The starting design is an 80-residue minibinder set against a CBS domain-containing protein from a Chloroflexota bacterium. All structures and binding outcomes here are computational predictions, and none has been measured.

Target: MPLLVRDVMTIGVPVCRDSETCGEVLARLQSEGARGEVVVALDEDGMACGWMSRERIAEADSTRAIGEMMEEDIPTVSPSIPAEAAAQLMRDRGVDHLFLMHDWPGEPRPSAVISLKDIEKRLEGSHADHS

Starting binder: PRRRYRFPLPEPTPEQIAELRRIAENSRHPEARRIARLYLEYARDGSVELDEEEADKGQDGLYGLAAALEGRDDWEFFRQ

Computed backbone of the complex, before any changes:
């Protein structure tokens, strides 16, 4: 039975406004534990408009707005596909996170995130030392 | 065919169960009521009974509701 995205993903993604500074957002993410690995930014209309990893936020000038630094493409994935397929998609696209977005009942919002690192850890742990 | 699904949902606290009951009974949105009832079934049984189509369509709403229960204020839909 294959390990699926939903078996590895983290439920809950912090959100911020794209006008917030990297310093402000980093301080908030530090209290989030496992969920604090990424943030999704909302524009002034409340639409998801980009995302940024905690690692990139920590490296950025703390006075810069998230909207100036973020990735504007929010890559998505189905929770029902194999985790290894999601990992391959990430490698092929050059990204290390994929999001579950739900659009019910309105504008898309992130419900979960999966990282390449977490998939690799889980596949290593579930993979027997056999050839 | 119908199966029991064990989605990786957080176990709700007693306060969160009370909120789920309020949503299931009082939300003006039929889908919010339905998703809250599914979450309550999960909390009671550790799984939910769905057919494959229901599982494919419904699990994203459960993850959204789980995130909302963790204090994400921008999910007013579930609380109306």
């Amino acid at each position: 039975m294959p390990l699926l995205v939903r078996d590895v993903m983290t439920i809950g993604v912090p959100v911020c406004r794209d006008s917030e500074t990297c310093g402000e957002v980093l301080a908030r993410l530090q209290s989030e534990g496992a969920r604090g690995e990424v943030v999704v930014a909302l524009d002034e209309d409340g639409m998801a408009c980009g995302w940024m990893s905690r690692e990139r936020i920590a490296e950025a000038d703390s006075t810069r707005a998230i909207g100036e630094m973020m990735e504007e493409d929010i890559p998505t994935v189905s929770p029902s596909i194999p985790a290894e397929a999601a990992a391959q998609l990430m490698r092929d696209r050059g990204v290390d996170h994929l999001f579950l977005m739900h659009d019910w009942p309105g504008e898309p919002r992130p419900s979960a995130v999966i990282s390449l690192k977490d998939i690799e850890k889980r596949l290593e742990g579930s993979h027997a030392d056999h050839s | 065919p119908r199966r029991r699904y064990r989605f990786p949902l957080p176990e709700p606290t007693p306060e969160q169960i009370a909120e789920l009951r309020r949503i299931a009974e009082n939300s003006r949105h039929p889908e919010a009521r339905r998703i809250a009832r599914l979450y309550l079934e999960y909390a009671r049984d550790g799984s939910v009974e769905l057919d494959e189509e229901e599982a494919d369509k419904g699990q994203d709403g459960l993850y959204g509701l789980a995130a909302a229960l963790e204090g994400r204020d921008d999910w007013e839909f579930f609380r109306q």

The binder's third helix supplies much of the interface. Q59 hydrogen-bonds to target R6 and S80, D60 lies against target H102, and Y63 sits among target M9, I11, P79 and L100. Binder loop residues F7 and P8 rest on target R6, while I35 in helix 2 and F77 and F78 in helix 4 gather around target W104.

## Variant 1: I35T and D73T

Our model suggests that I35T with D73T enhances recognition of the target. Binder loop residue 73 has no steady partner as aspartate, but as threonine it brushes target V13, V15 and P110, a nonpolar patch that plausibly prefers an uncharged neighbour. T35, meanwhile, loosens the contact with target W104. The two effects are not separated here, and both mutations pass into the parent, the best design so far.

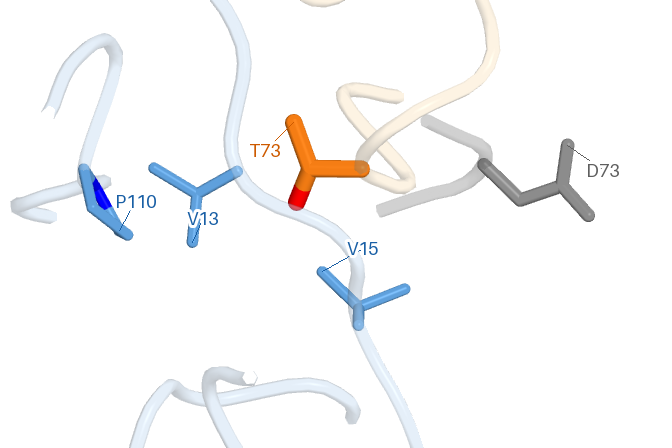
D73T, with the old binder laid onto the new pose, the old side chain in gray, the new one in orange, and target V13, V15 and P110 in blue. Throughout, dashed lines are the polar contacts of just the one model drawn; the text follows the consensus of the predictions, so the two can differ.

## Variant 2: P8I

P8I is predicted to render the binder far less potent than the parent. The proline rests on target R6, and with isoleucine the model cannot place the binder reliably. Proline's ring restricts the backbone, so it may hold this loop in shape. The parent stays.

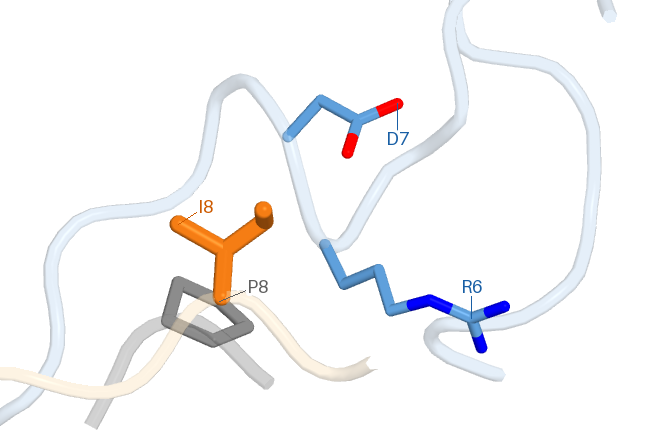
P8I beside target R6 and D7.

## Variant 3: A32M and D60I

For the binder carrying A32M and D60I, modelled association is strongly favored over the parent. In helix 2, M32 reaches target W104, where alanine had no steady contact. I60 keeps target P79 and H102, and adds L100 and a backbone hydrogen bond to S111. Covering the tryptophan and removing a charge from a largely nonpolar site could each help. Both mutations are carried forward.

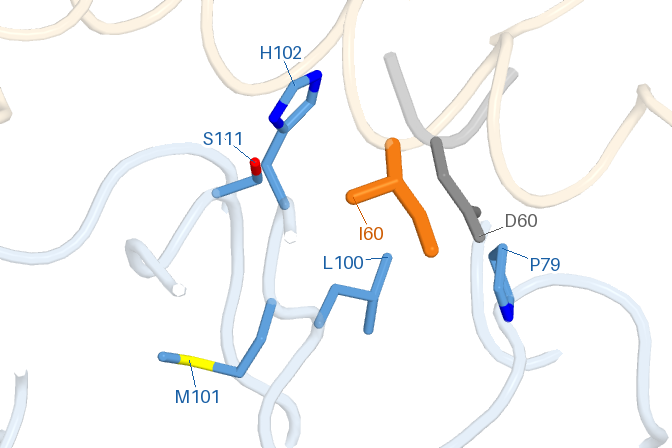
D60I among target P79, L100, M101, H102 and S111.

## Variant 4: H29D and G61V

If H29D and G61V are introduced, binding is expected to weaken. Binder loop residue H29 lies against target W104 and P105, whereas aspartate only grazes P105. V61 adds packing on target H102 and W104, but binder D74 loses its salt bridge to target R109. The losses seem to outweigh the new packing, and neither mutation is kept.

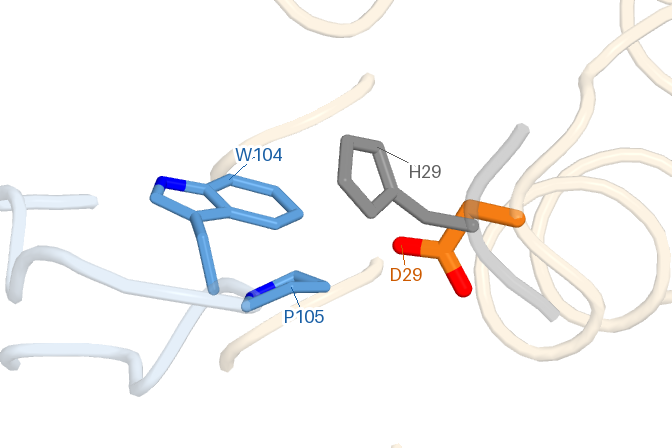
H29D next to target W104 and P105.

## Variant 5: F7H and I60T

With F7H and I60T, computed affinity is far lower than the parent's. Binder H7 lets go of target R6. T60 keeps the backbone bond to target S111 but leaves P79, and binder Q59 loses its bond to target S80. Both mutations make a hydrophobic contact residue more polar, and either could be responsible. The pair is dropped.

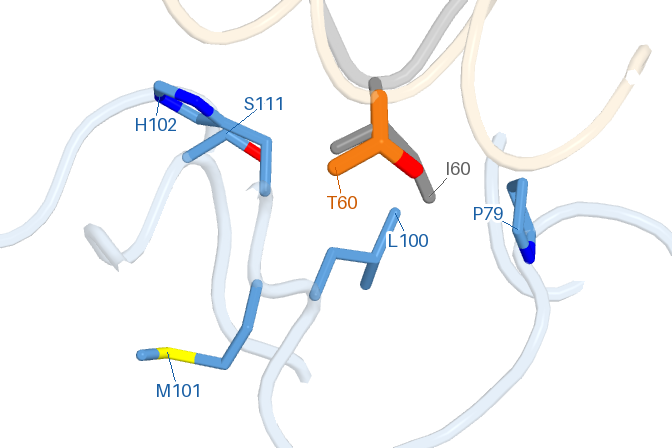
I60T with target P79, L100, M101, H102 and S111.

## Variant 6: P8I and A67Y

The model suggests that P8I with A67Y severely hinders recognition. No dependable pose emerges, so there are no new contacts to read. In the parent, A67 of helix 3 lightly touches target I11 and G12, and tyrosine might crowd them. But P8I alone already unsettles the pose, so we learn little about A67Y, and the parent stands.

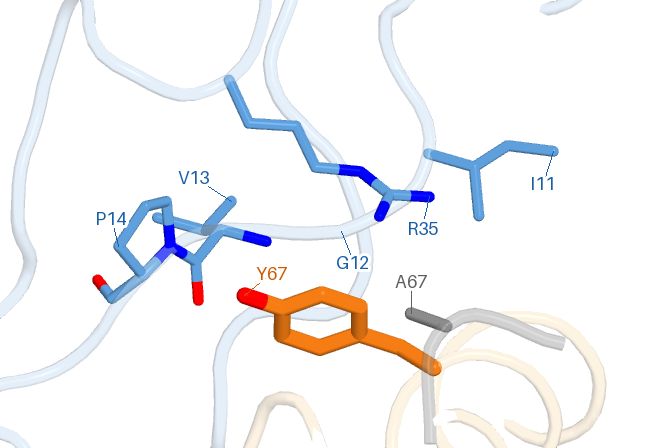
A67Y near target I11, G12, V13, P14 and R35.

## Variant 7: D74Y and F77L

D74Y and F77L are predicted to leave the binder less potent. Tyrosine trades the loop's salt bridge with target R109 for glancing contact. In helix 4, leucine gives up the phenylalanine's packing on target P105 and R109 and merely skims V15, R17 and L42. Target R109 thus loses both a counter-charge and an aromatic neighbour, a likely source of the penalty. Neither mutation goes forward.

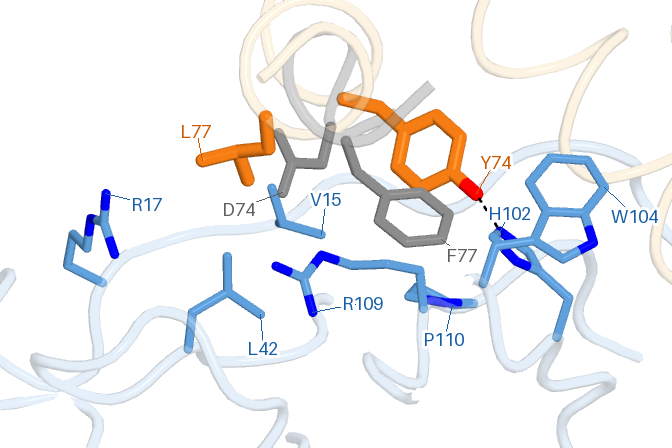
D74Y and F77L amid target V15, R17, L42, R109 and P110.

## Variant 8: Q59M

For the binder carrying Q59M, computed association is disfavored relative to the parent. Methionine lies against target R6 and P79 but cannot reproduce glutamine's hydrogen bonds to R6 and S80. As a single mutation, this argues fairly directly that the polar amide matters. Glutamine stays.

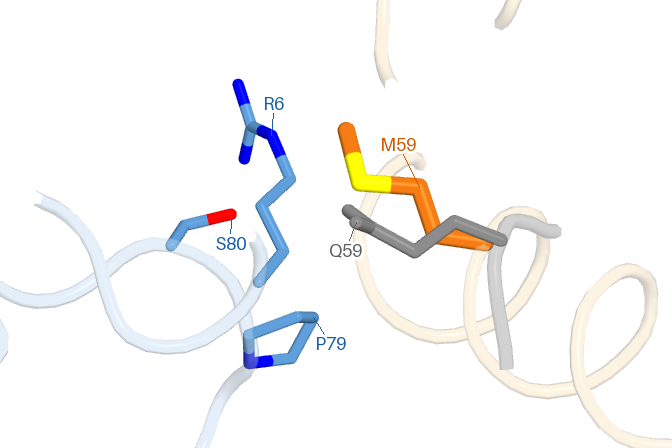
Q59M facing target R6, P79 and S80.

## Variant 9: P8F and H29I

If P8F and H29I go in, predicted binding weakens sharply. Binder F8 has no lasting hold on target R6, and I29 retains only a light touch on target P105, losing W104. Contacts gained elsewhere do not compensate. Hydrophobicity alone apparently cannot replace the shapes of these loop residues, and the parent is unchanged.

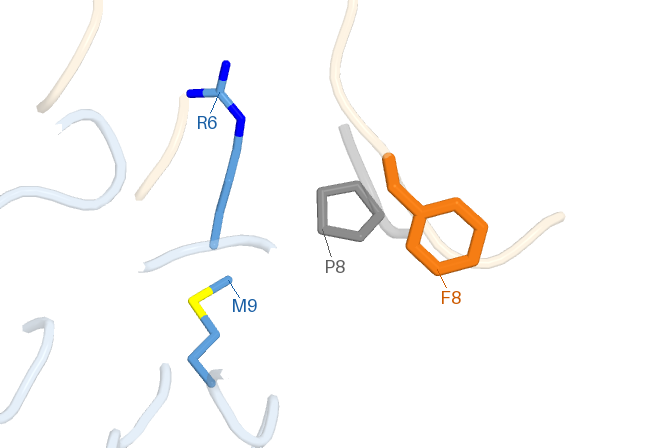
P8F alongside target R6 and M9.

## Variant 10: P8N and Q59R

The variant with P8N and Q59R has much lower modelled affinity. Its position on the target is too uncertain to interpret. Both original residues engage target R6, so I suspect the loss of proline, a positive charge placed near that arginine, or both. It is set aside.

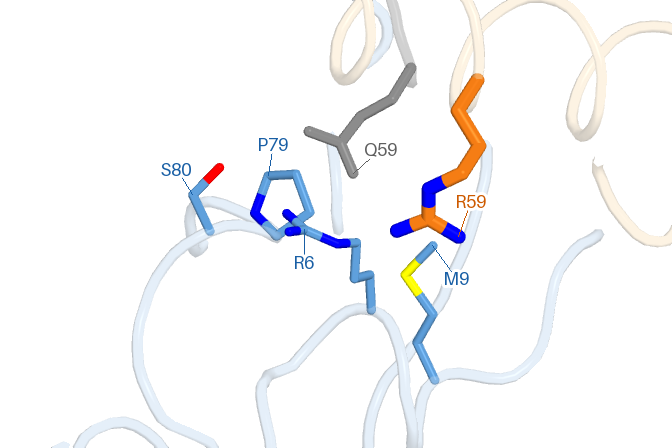
Q59R with target R6, M9, P79 and S80.

## Variant 11: Q59I and I60L

Our model indicates that Q59I with I60L greatly hinders recognition. I59 still touches target R6 and P79 but forms neither of glutamine's hydrogen bonds. L60 preserves isoleucine's contacts, although binder Y63 leaves target L100 and binder D74 loses its bridge to target R109. The missing hydrogen bonds echo Q59M, though leucine's different branching may contribute. The parent stays.

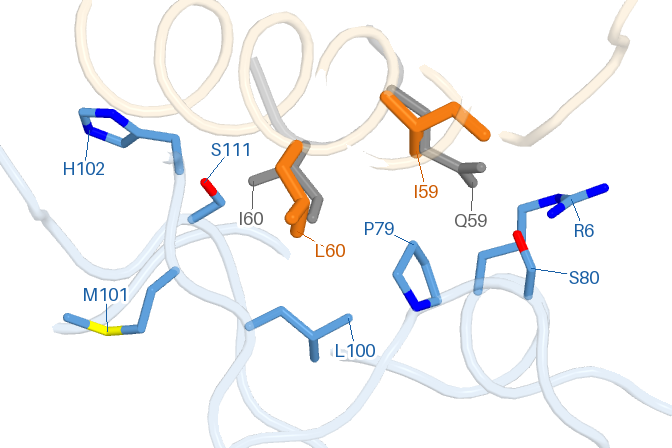
Q59I and I60L against target R6, P79, S80, L100, H102 and S111.

## Variant 12: G58I and Q59I

G58I and Q59I are expected to make the binder far less potent. Binder position 58 has no steady target contact before or after, while I59 again forfeits the bonds to target R6 and S80. Binder P8, Y63 and D74 also lose contacts. Suspicion of Q59I grows, though added bulk at 58 could disturb the binder itself. Both are discarded.

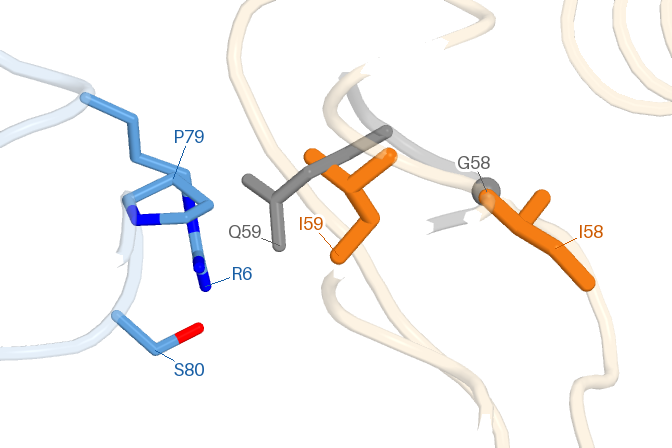
G58I and Q59I shown with target R6, P79 and S80.

## Variant 13: T35I

For the binder carrying T35I, predicted association is favored over the parent. Threonine here has no steady target contact, and restoring the original isoleucine recovers packing on target W104. Binder E31 and K57 also gain contact with target H102, and K57 forms a salt bridge to target D103. This hints that D73T drove the gain in variant 1, although the background has since changed. T35I joins the parent.

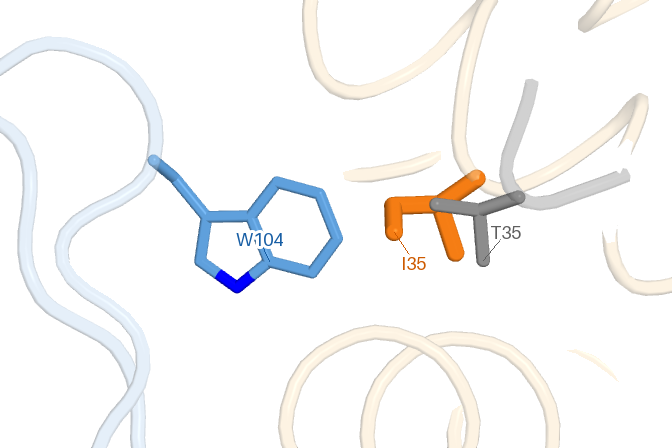
T35I beside target W104.

## Variant 14: Y63F and F78Y

If Y63F and F78Y are introduced, modelled binding weakens. Without its hydroxyl, binder residue 63 keeps target M9 and I11 but exchanges L100 for R6. Residue 78 stays on target W104, and the salt bridges to target D103 and R109 disappear. The contacts do not reveal which mutation is responsible, and neither is retained.

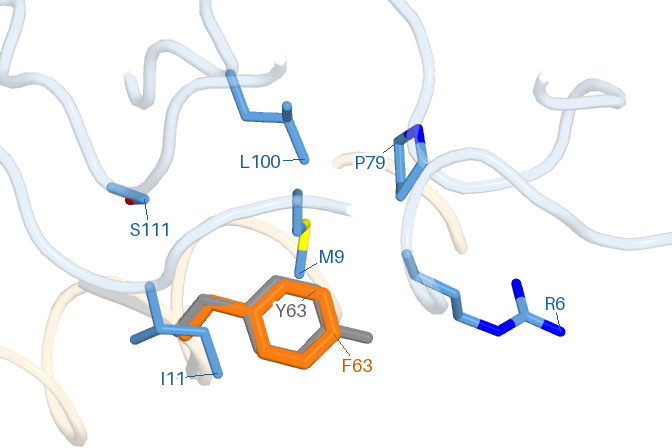
Y63F among target R6, M9, I11, P79, L100 and S111.

## Variant 15: E31F

With E31F, computed affinity falls far below the parent's. The helix 2 glutamate lies against target H102 and W104, whereas phenylalanine keeps only W104. Binder I35 loses that tryptophan, and binder K57 loses target H102. The ring may displace useful neighbours from an already occupied surface. E31 stays.

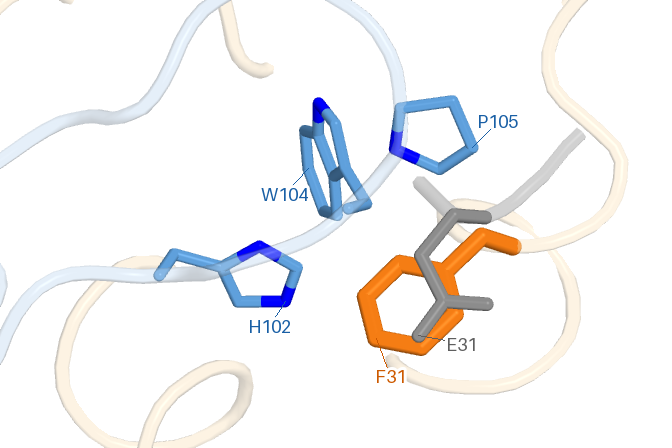
E31F near target H102, W104 and P105.

## Variant 16: I60V and G64D

The model suggests that I60V with G64D strongly hinders recognition. V60 keeps the same partners as isoleucine. D64 gains a hydrogen bond to target W104 and a salt bridge to R109, but loses glycine's backbone bond to S111. Binder K57 and A67 also lose their links to target D103 and I11. Despite the attractive new contacts, a charged side chain here may keep helix 3 from seating closely, though the smaller valine could also cost something. The parent stands.

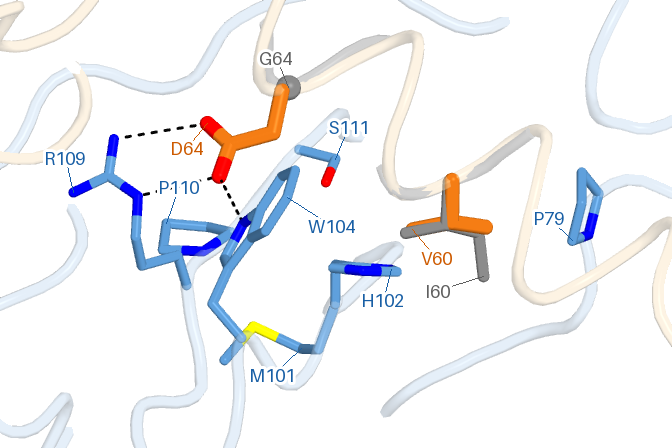
I60V and G64D with target P79, M101, H102, W104, R109 and S111.

## The resulting design and what the target wants

The best design is variant 13, which differs from the start by A32M, D60I and D73T. It is predicted to bind far better than the start, with a confidently modelled interface.

Final binder: PRRRYRFPLPEPTPEQIAELRRIAENSRHPEMRRIARLYLEYARDGSVELDEEEADKGQIGLYGLAAALEGRTDWEFFRQ

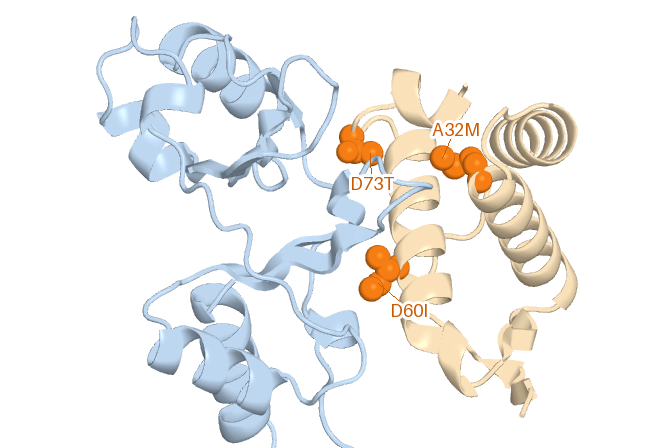
The final complex, with the target in pale blue, the binder in pale orange, and the side chains changed by A32M, D60I and D73T as orange spheres.

The predictions favor a binder anchored through helix 3, with glutamine at 59 to hydrogen-bond to target R6 and S80, and isoleucine at 60 against target P79 and L100 to H102. Around target W104 they favor nonpolar side chains, M32 and I35, beside E31 and the aromatic F77 and F78. Proline at 8 appears important next to target R6. The favored design also has Y63 on target M9, I11 and L100, glycine at 64 by target S111, threonine at 73 bonding to the backbone of target V13, and aspartate at 74 paired with target R109.

Only binder positions 8, 31, 35 and 59 are tested singly, so the other preferences are more tentative. The predictions argue against replacing the loop proline, trading the amide at 59 for a hydrophobe, or adding bulk near target W104 at the expense of contacts already there.